# Reshaping a helical minibinder against a copper binding protein

We start with a 94-residue minibinder whose second and third helices rest against loops of the target, a copper binding protein of the plastocyanin/azurin family from Pseudonocardiaceae.

The target sequence: MKWSTCVVAVAAGMTLSACSGQNTAEQTSAPTTPSTPPPATSGPPSPAGSEITVTETEYRITLPQTTLTPGAYTFTARNEGNAPHDLLIKGPGVDSARTEILPGGQESRVTVTLQPGEYELWCSVGNHRANGMETTITVG

The starting binder: DDLRRELERAFDDLYRNRYERNYEADYQRFMRAFSRYSYRLYRRLKERGDDRAERAFEDFRQRINEIEYYYDQRDERLFDEIRRYIDELFRRDD

On helix 2, the binder's Met31 and Ser35 touch target Pro84, while Tyr39, Tyr42 and Arg43 gather around target Glu100. On helix 3, Phe57, Phe60 and Arg61 lie against target Ile101, and Asn65 and Glu68 reach target Gly126 and His128. Every structure and binding effect we discuss comes from computation, not measurement.

## Step 1: Arg61Ala/Glu68Lys

Were the binder to take on Arg61Ala/Glu68Lys, the predicted result would be a large loss of binding. Arg61 forms a salt bridge with target Asp86, hydrogen-bonds to Ser124 and leans on Ile101, although it sits near the like-charged Arg98. Glu68 hydrogen-bonds to target His128. We shorten one side chain and reverse the other's charge, and the variant cannot be placed reliably. Either substitution could be responsible.

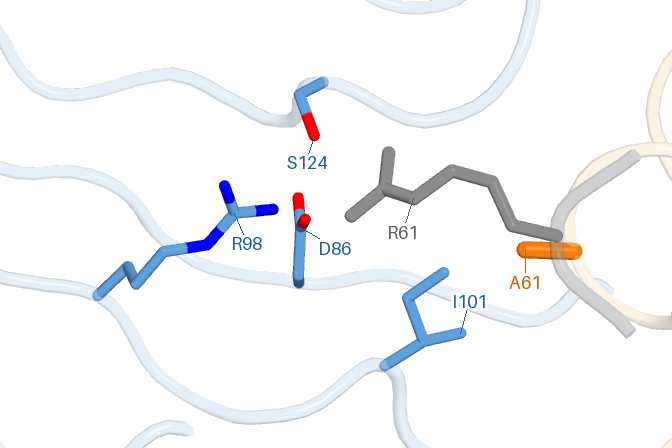
Arg61Ala on the earlier pose near target Asp86, Arg98, Ile101 and Ser124, with the old side chain gray, the new one orange and target residues blue. The close-ups each come from a single predicted structure, whose polar contacts are dashed; the text goes by what most predictions agree on, which may be fewer bonds.

## Step 2: Asn65Leu/Glu68Leu

For Asn65Leu/Glu68Leu, the computed effect is strongly unfavorable, again with no dependable pose. Binder Asn65 hydrogen-bonds to the backbone of target Gly126, and Glu68 to His128. Leucine side chains can make neither bond, which may explain the loss.

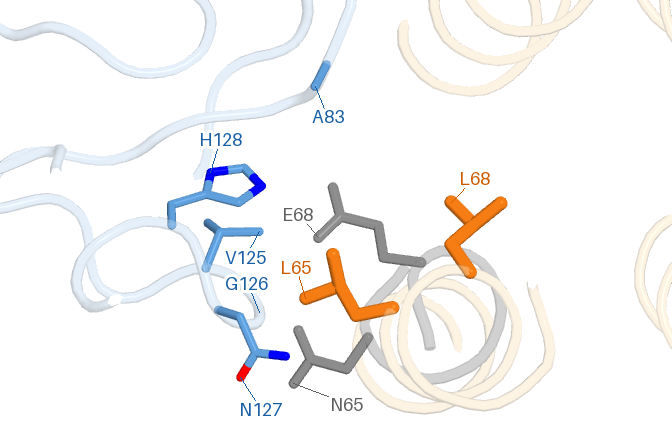
Asn65Leu/Glu68Leu on the earlier pose, with target Ala83, Val125, Gly126, Asn127 and His128.

## Step 3: Arg36Thr/Ile64Met

Against the best design so far, Arg36Thr/Ile64Met is predicted to bind worse. Arg36 rests on target Pro103, which the shorter threonine only grazes, while Met64 keeps isoleucine's contact with target Pro84. The binder shifts, picking up target Trp3 but losing Tyr42's hydrogen bond to target Glu100. We cannot separate the two substitutions.

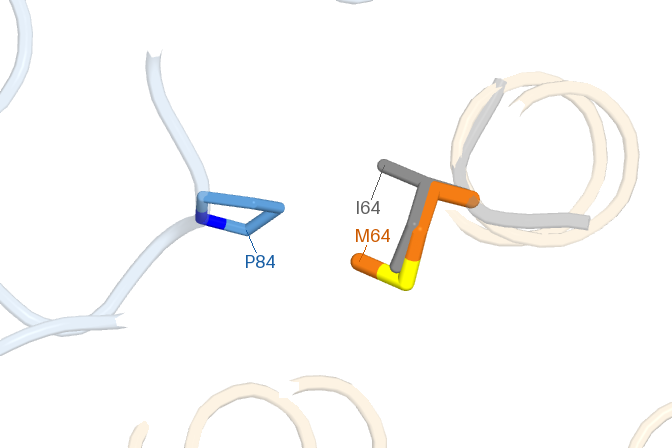
Ile64Met beside target Pro84, with the old binder laid onto the new pose.

## Step 4: Asn65Ile

Consider Asn65Ile alone. Relative to the best design so far, predicted affinity is lowered. The hydrogen bond to target Gly126 goes, and isoleucine hardly reaches that residue. A branched hydrocarbon seems a poor partner for this exposed backbone.

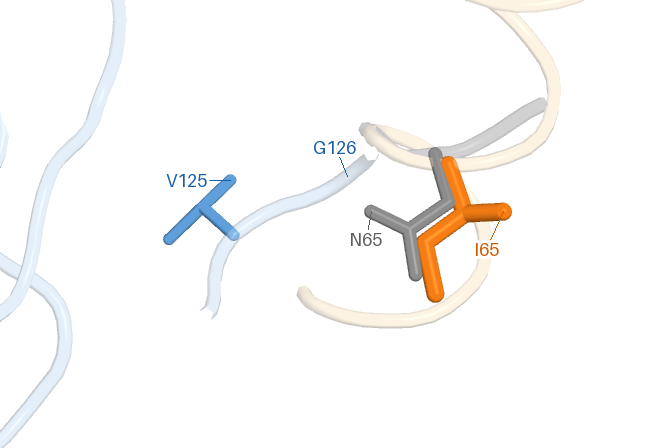
Asn65Ile with target Val125 and Gly126.

## Step 5: Asn65Gln

With Asn65Gln, the binder is modelled as binding more strongly, and it becomes the best design so far. Glutamine also gives up the hydrogen bond, but it settles against target Gly126. So that bond is dispensable here, and a longer, still polar side chain apparently makes up for it by fit.

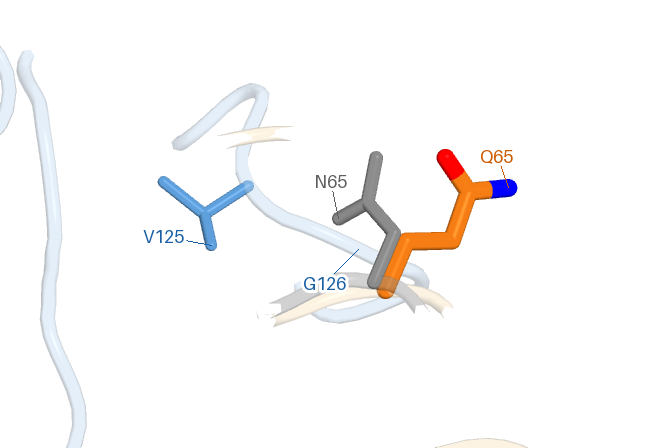
Asn65Gln with target Val125 and Gly126.

## Step 6: Tyr42Ile/Arg61Lys/Glu68Gln

Once Tyr42Ile/Arg61Lys/Glu68Gln is introduced, we expect a much weaker binder, with no credible pose. Tyr42 only brushes target Glu100 in the parent, so suspicion falls more on the other two. Lysine keeps arginine's charge but may not engage target Asp86 and Ser124 together, and glutamine removes the charge facing target His128.

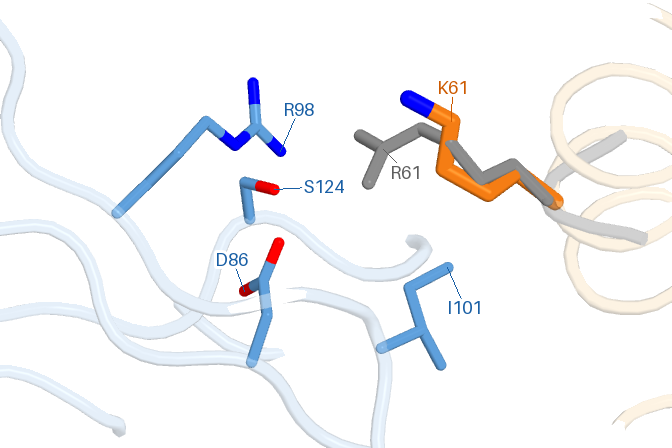
Arg61Lys on the earlier pose, among target Asp86, Arg98, Ile101 and Ser124.

## Step 7: Ser35Ala

If the binder took on Ser35Ala, its predicted binding would fall. Alanine touches target Pro84 and Pro103 just as serine does. The pose moves, however, and binder Phe60 leaves target Pro84, so the cost may be indirect.

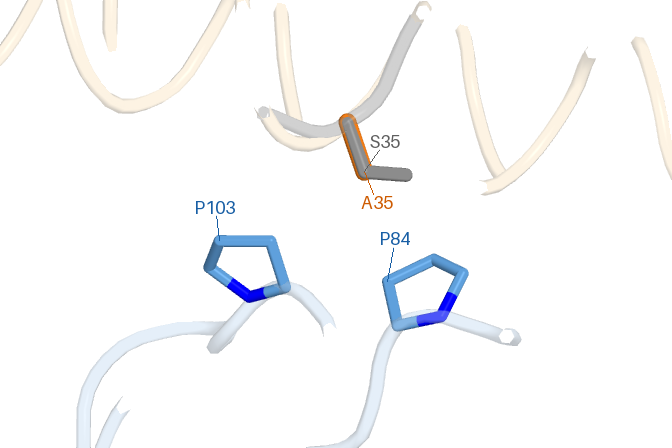
Ser35Ala with target Pro84 and Pro103, the old binder laid onto the new pose.

## Step 8: Phe60Met/Arg61Ile/Ile64Ala

The predicted effect of Phe60Met/Arg61Ile/Ile64Ala is heavily unfavorable, and the complex becomes uncertain. Binder Phe60 spans target Pro84 and Ile101, and Ile64 also covers Pro84. Removing the ring and trimming the isoleucine plausibly hollows out this hydrophobic patch, just as Arg61's polar bonds are taken away.

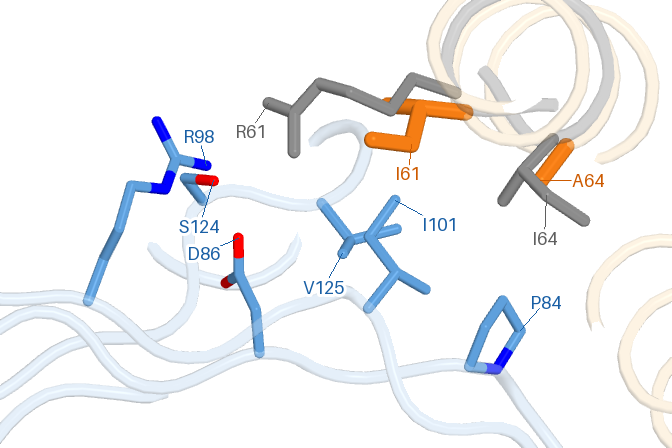
Arg61Ile/Ile64Ala on the earlier pose, with target Pro84, Asp86, Arg98, Ile101, Ser124 and Val125.

## Step 9: Ile64Leu

Set beside the best design so far, Ile64Leu comes out far worse in predicted binding, without a trustworthy pose. Leucine matches isoleucine in size and hydrophobicity but branches one carbon farther out. We can infer that the contact with target Pro84 depends on shape.

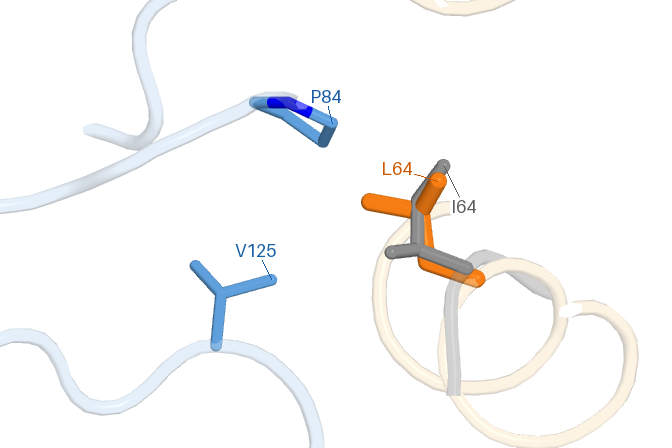
Ile64Leu on the earlier pose, near target Pro84 and Val125.

## Step 10: Gln65Asn/Asp72Glu

Now consider Gln65Asn/Asp72Glu. Computed affinity drops below that of the best design so far. In a shifted pose, Asn65 trades glutamine's packing for the original hydrogen bond to target Gly126. Asp72 has no stable partner, and the longer glutamate just skims target Asn127 and Asn131. Undoing step 5 could be enough to explain this.

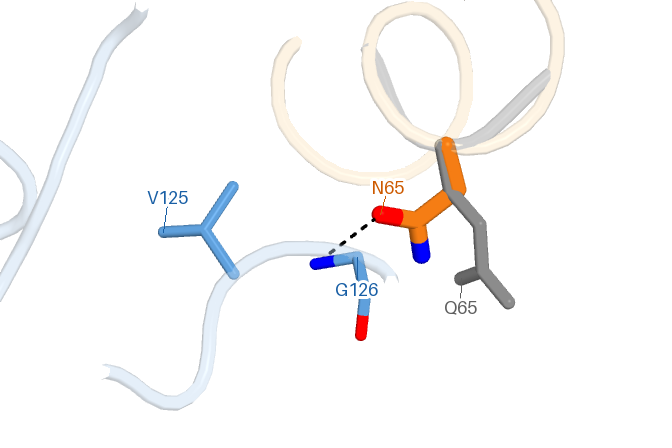
Gln65Asn near target Val125 and Gly126, with the old binder laid onto the new pose.

## Step 11: Ser35Ala/Phe57Tyr/Gln65Asn

Carrying Ser35Ala/Phe57Tyr/Gln65Asn, the binder is predicted to bind far more strongly, and all three substitutions go forward in the best design so far. Phe57 simply packs against target Ile101, whereas tyrosine, with its added hydroxyl, hydrogen-bonds to that residue's backbone and lies against Glu100. Ala35 still touches both prolines, and Asn65 bonds to target Gly126. As the pose shifts, binder Tyr39 gains target Gln106, while contacts with Asn82, Ala83 and Gly104 loosen.

Tyr57 is the tempting explanation, since the other two appeared in losing steps, but we never see it alone.

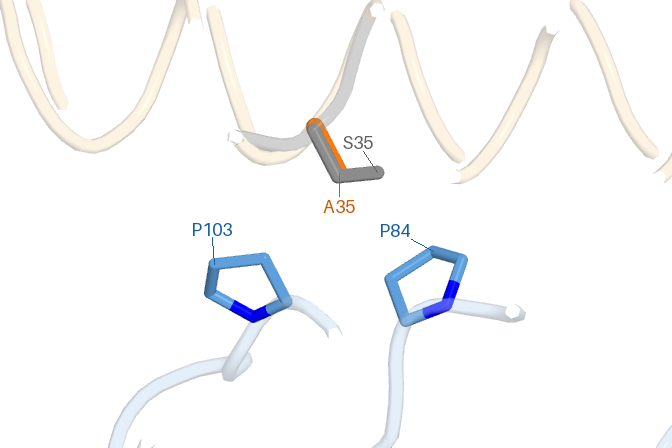
Ser35Ala with target Pro84 and Pro103, the old binder laid onto the new pose.

## Step 12: Tyr23His/Glu76Arg

Once Tyr23His/Glu76Arg is in place, the modelled binder is neither appreciably tighter nor weaker. The pose moves, but neither position holds a lasting target contact before or after, which probably explains the indifference. We keep the step 11 design.

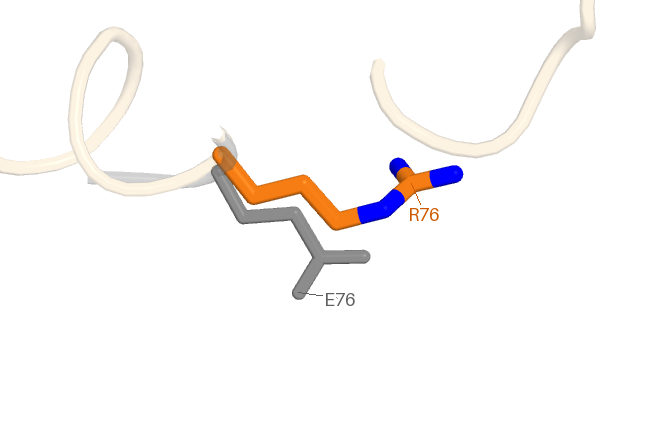
Glu76Arg, with the old binder laid onto the new pose and no target residue close enough to draw.

## Step 13: Tyr19Phe/Arg36Tyr/Tyr42His

Were we to adopt Tyr19Phe/Arg36Tyr/Tyr42His, predicted binding would fall sharply. Position 19 makes no regular contact either way, and Tyr36 keeps target Pro103 while adding Gln106. But His42 scarcely reaches target Glu100, to which tyrosine hydrogen-bonds, and the shifted binder loses Tyr57's bond to target Ile101. Loosening the hold on these neighboring residues is a plausible cause.

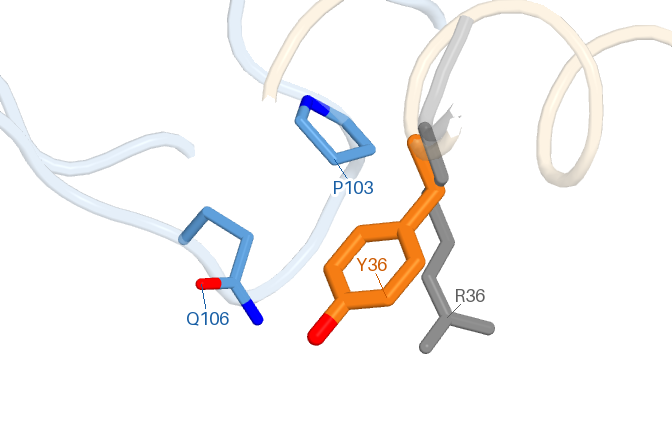
Arg36Tyr near target Pro103 and Gln106, with the old binder laid onto the new pose.

## Step 14: Arg61His/Tyr70Pro/Glu76Pro

For Arg61His/Tyr70Pro/Glu76Pro, the prediction is severely unfavorable, with no convincing placement. In the parent, Arg61 lies against target Ile101, Tyr70 grazes Trp3, and Glu76 has no fixed partner. Besides shortening residue 61, we put prolines into helices 3 and 4, where they may disrupt the binder's own fold.

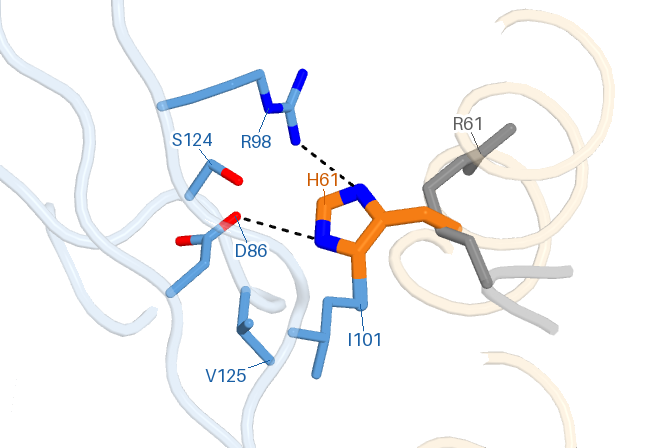
Arg61His with target Asp86, Arg98, Ile101, Ser124 and Val125.

## Step 15: Arg61Trp

Compared with the best design so far, Arg61Trp is computed to bind far worse, and its pose is unresolved. Arginine's only steady contact is now with target Ile101, yet a large hydrophobic ring cannot replace it. The site may need a long, slender side chain, and arginine's charged tip may still matter.

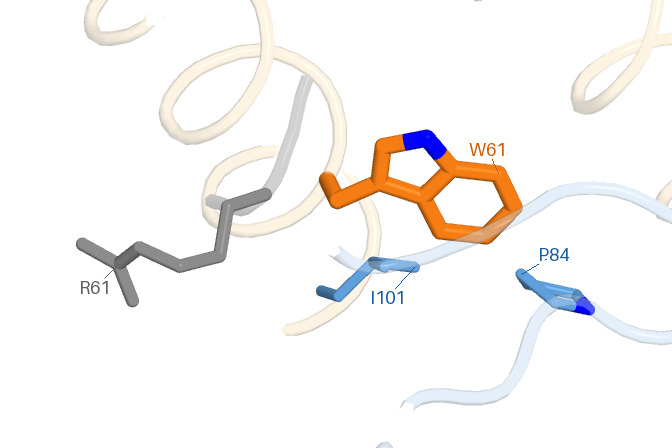
Arg61Trp on the earlier pose, with target Pro84 and Ile101.

## Step 16: Arg36Tyr/Asp72Glu

Take Arg36Tyr/Asp72Glu. Predicted affinity is raised, and this becomes the best design so far. Tyrosine takes over the contact with target Pro103, a natural partner for an aromatic ring. Glutamate, one carbon longer, hydrogen-bonds to target Asn127, which aspartate only brushes. The pose adjusts, bringing binder Arg32 against target Gly104 and Arg43 into a salt bridge with Glu100. Both substitutions appeared in losing combinations, and here they share the credit.

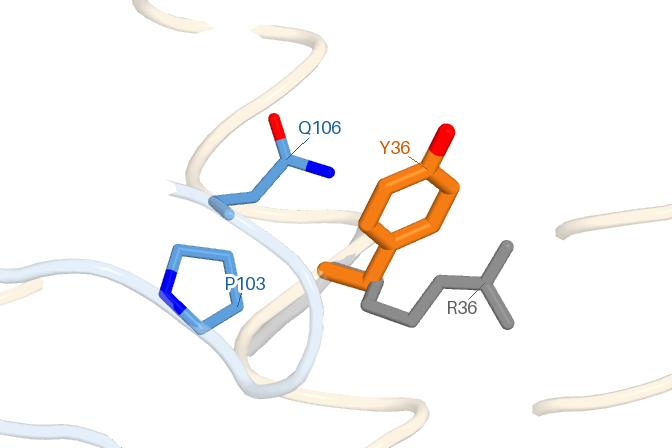
Arg36Tyr near target Pro103 and Gln106, with the old binder laid onto the new pose.

## Step 17: Arg18Tyr/Met31Phe/Tyr70Leu

With Arg18Tyr/Met31Phe/Tyr70Leu, the binder is expected to bind about as strongly as the best design so far, which we retain. Residue 18 loses its backbone hydrogen bond to target Trp3, Phe31 adds target Ala83 to methionine's contact with Pro84, and residue 70 stays clear. After a shift, binder Arg32 bonds to the backbone of target Gly104. Gains and losses may cancel.

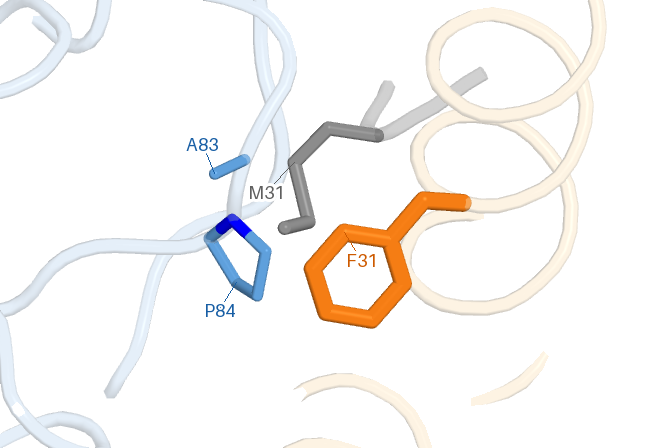
Met31Phe with target Ala83 and Pro84.

## Step 18: Ile64Ala/Arg77Asn

Once Ile64Ala/Arg77Asn is introduced, the predicted binder becomes much weaker. Alanine retains only a faint contact with target Pro84, and Asn77 loses arginine's glancing touch on target Ala9 and Val10. The shifted pose gains hydrogen bonds to target Asn82 and Asn131, evidently too little to compensate. Given step 9, position 64 is the likelier cause.

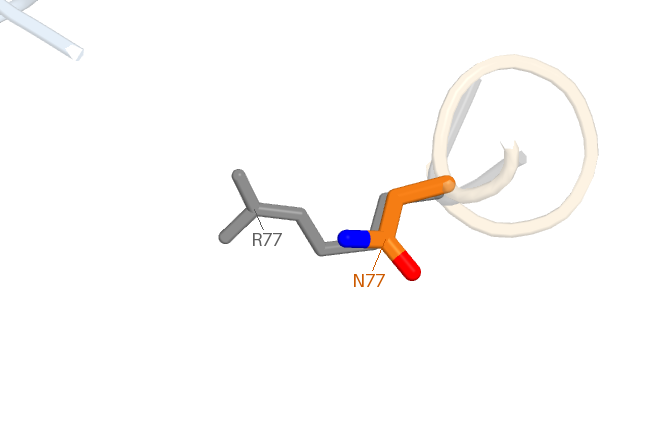
Arg77Asn, with the old binder laid onto the new pose and no target residue close enough to draw.

## What this target wants from a binder

The best design overall comes from step 16 and differs from the start by Ser35Ala/Arg36Tyr/Phe57Tyr/Asp72Glu. Its modelled interface is confident, and its predicted binding is far better.

The final binder: DDLRRELERAFDDLYRNRYERNYEADYQRFMRAFAYYSYRLYRRLKERGDDRAERAYEDFRQRINEIEYYYEQRDERLFDEIRRYIDELFRRDD

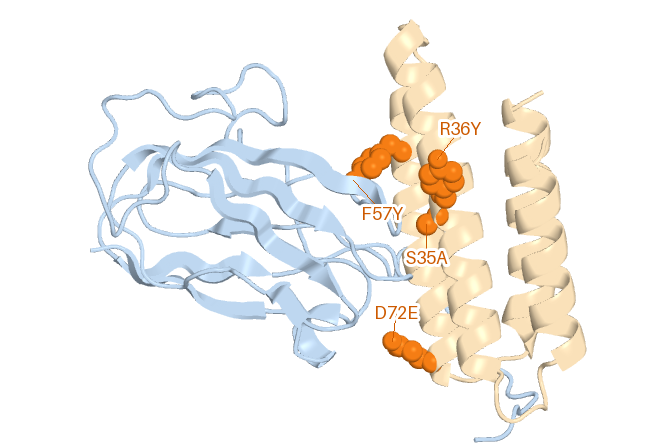
The final complex, with the target pale blue, the binder pale orange and side chains that differ from the start as orange spheres.

The predictions favor close cover for the target's two prolines. Pro84 takes binder Met31, Ala35 and Ile64, where even leucine is a poor replacement. Pro103 takes Ala35, Tyr36 and Tyr39, though Ala35 and Tyr36 appear in improvements only alongside other substitutions.

Around target Glu100, they favor hydrogen-bond donors and positive charge, supplied by binder Tyr39, Tyr42, Arg43 and Lys46. Target Ile101 takes packing from Phe60 and Arg61, and a backbone hydrogen bond from Tyr57. The target loop from Gly126 to His128 suits polar partners: an amide at binder position 65 and glutamates at 68 and 72. Several binder residues also touch target Trp3, but no step establishes their value.

The predictions argue against replacing Arg61, Ile64 or Glu68, since every variant that does so fares worse, although Glu68 is never changed alone. They also discourage branched hydrocarbons at 65 and, less directly, shorter side chains at 42 and prolines within the helices.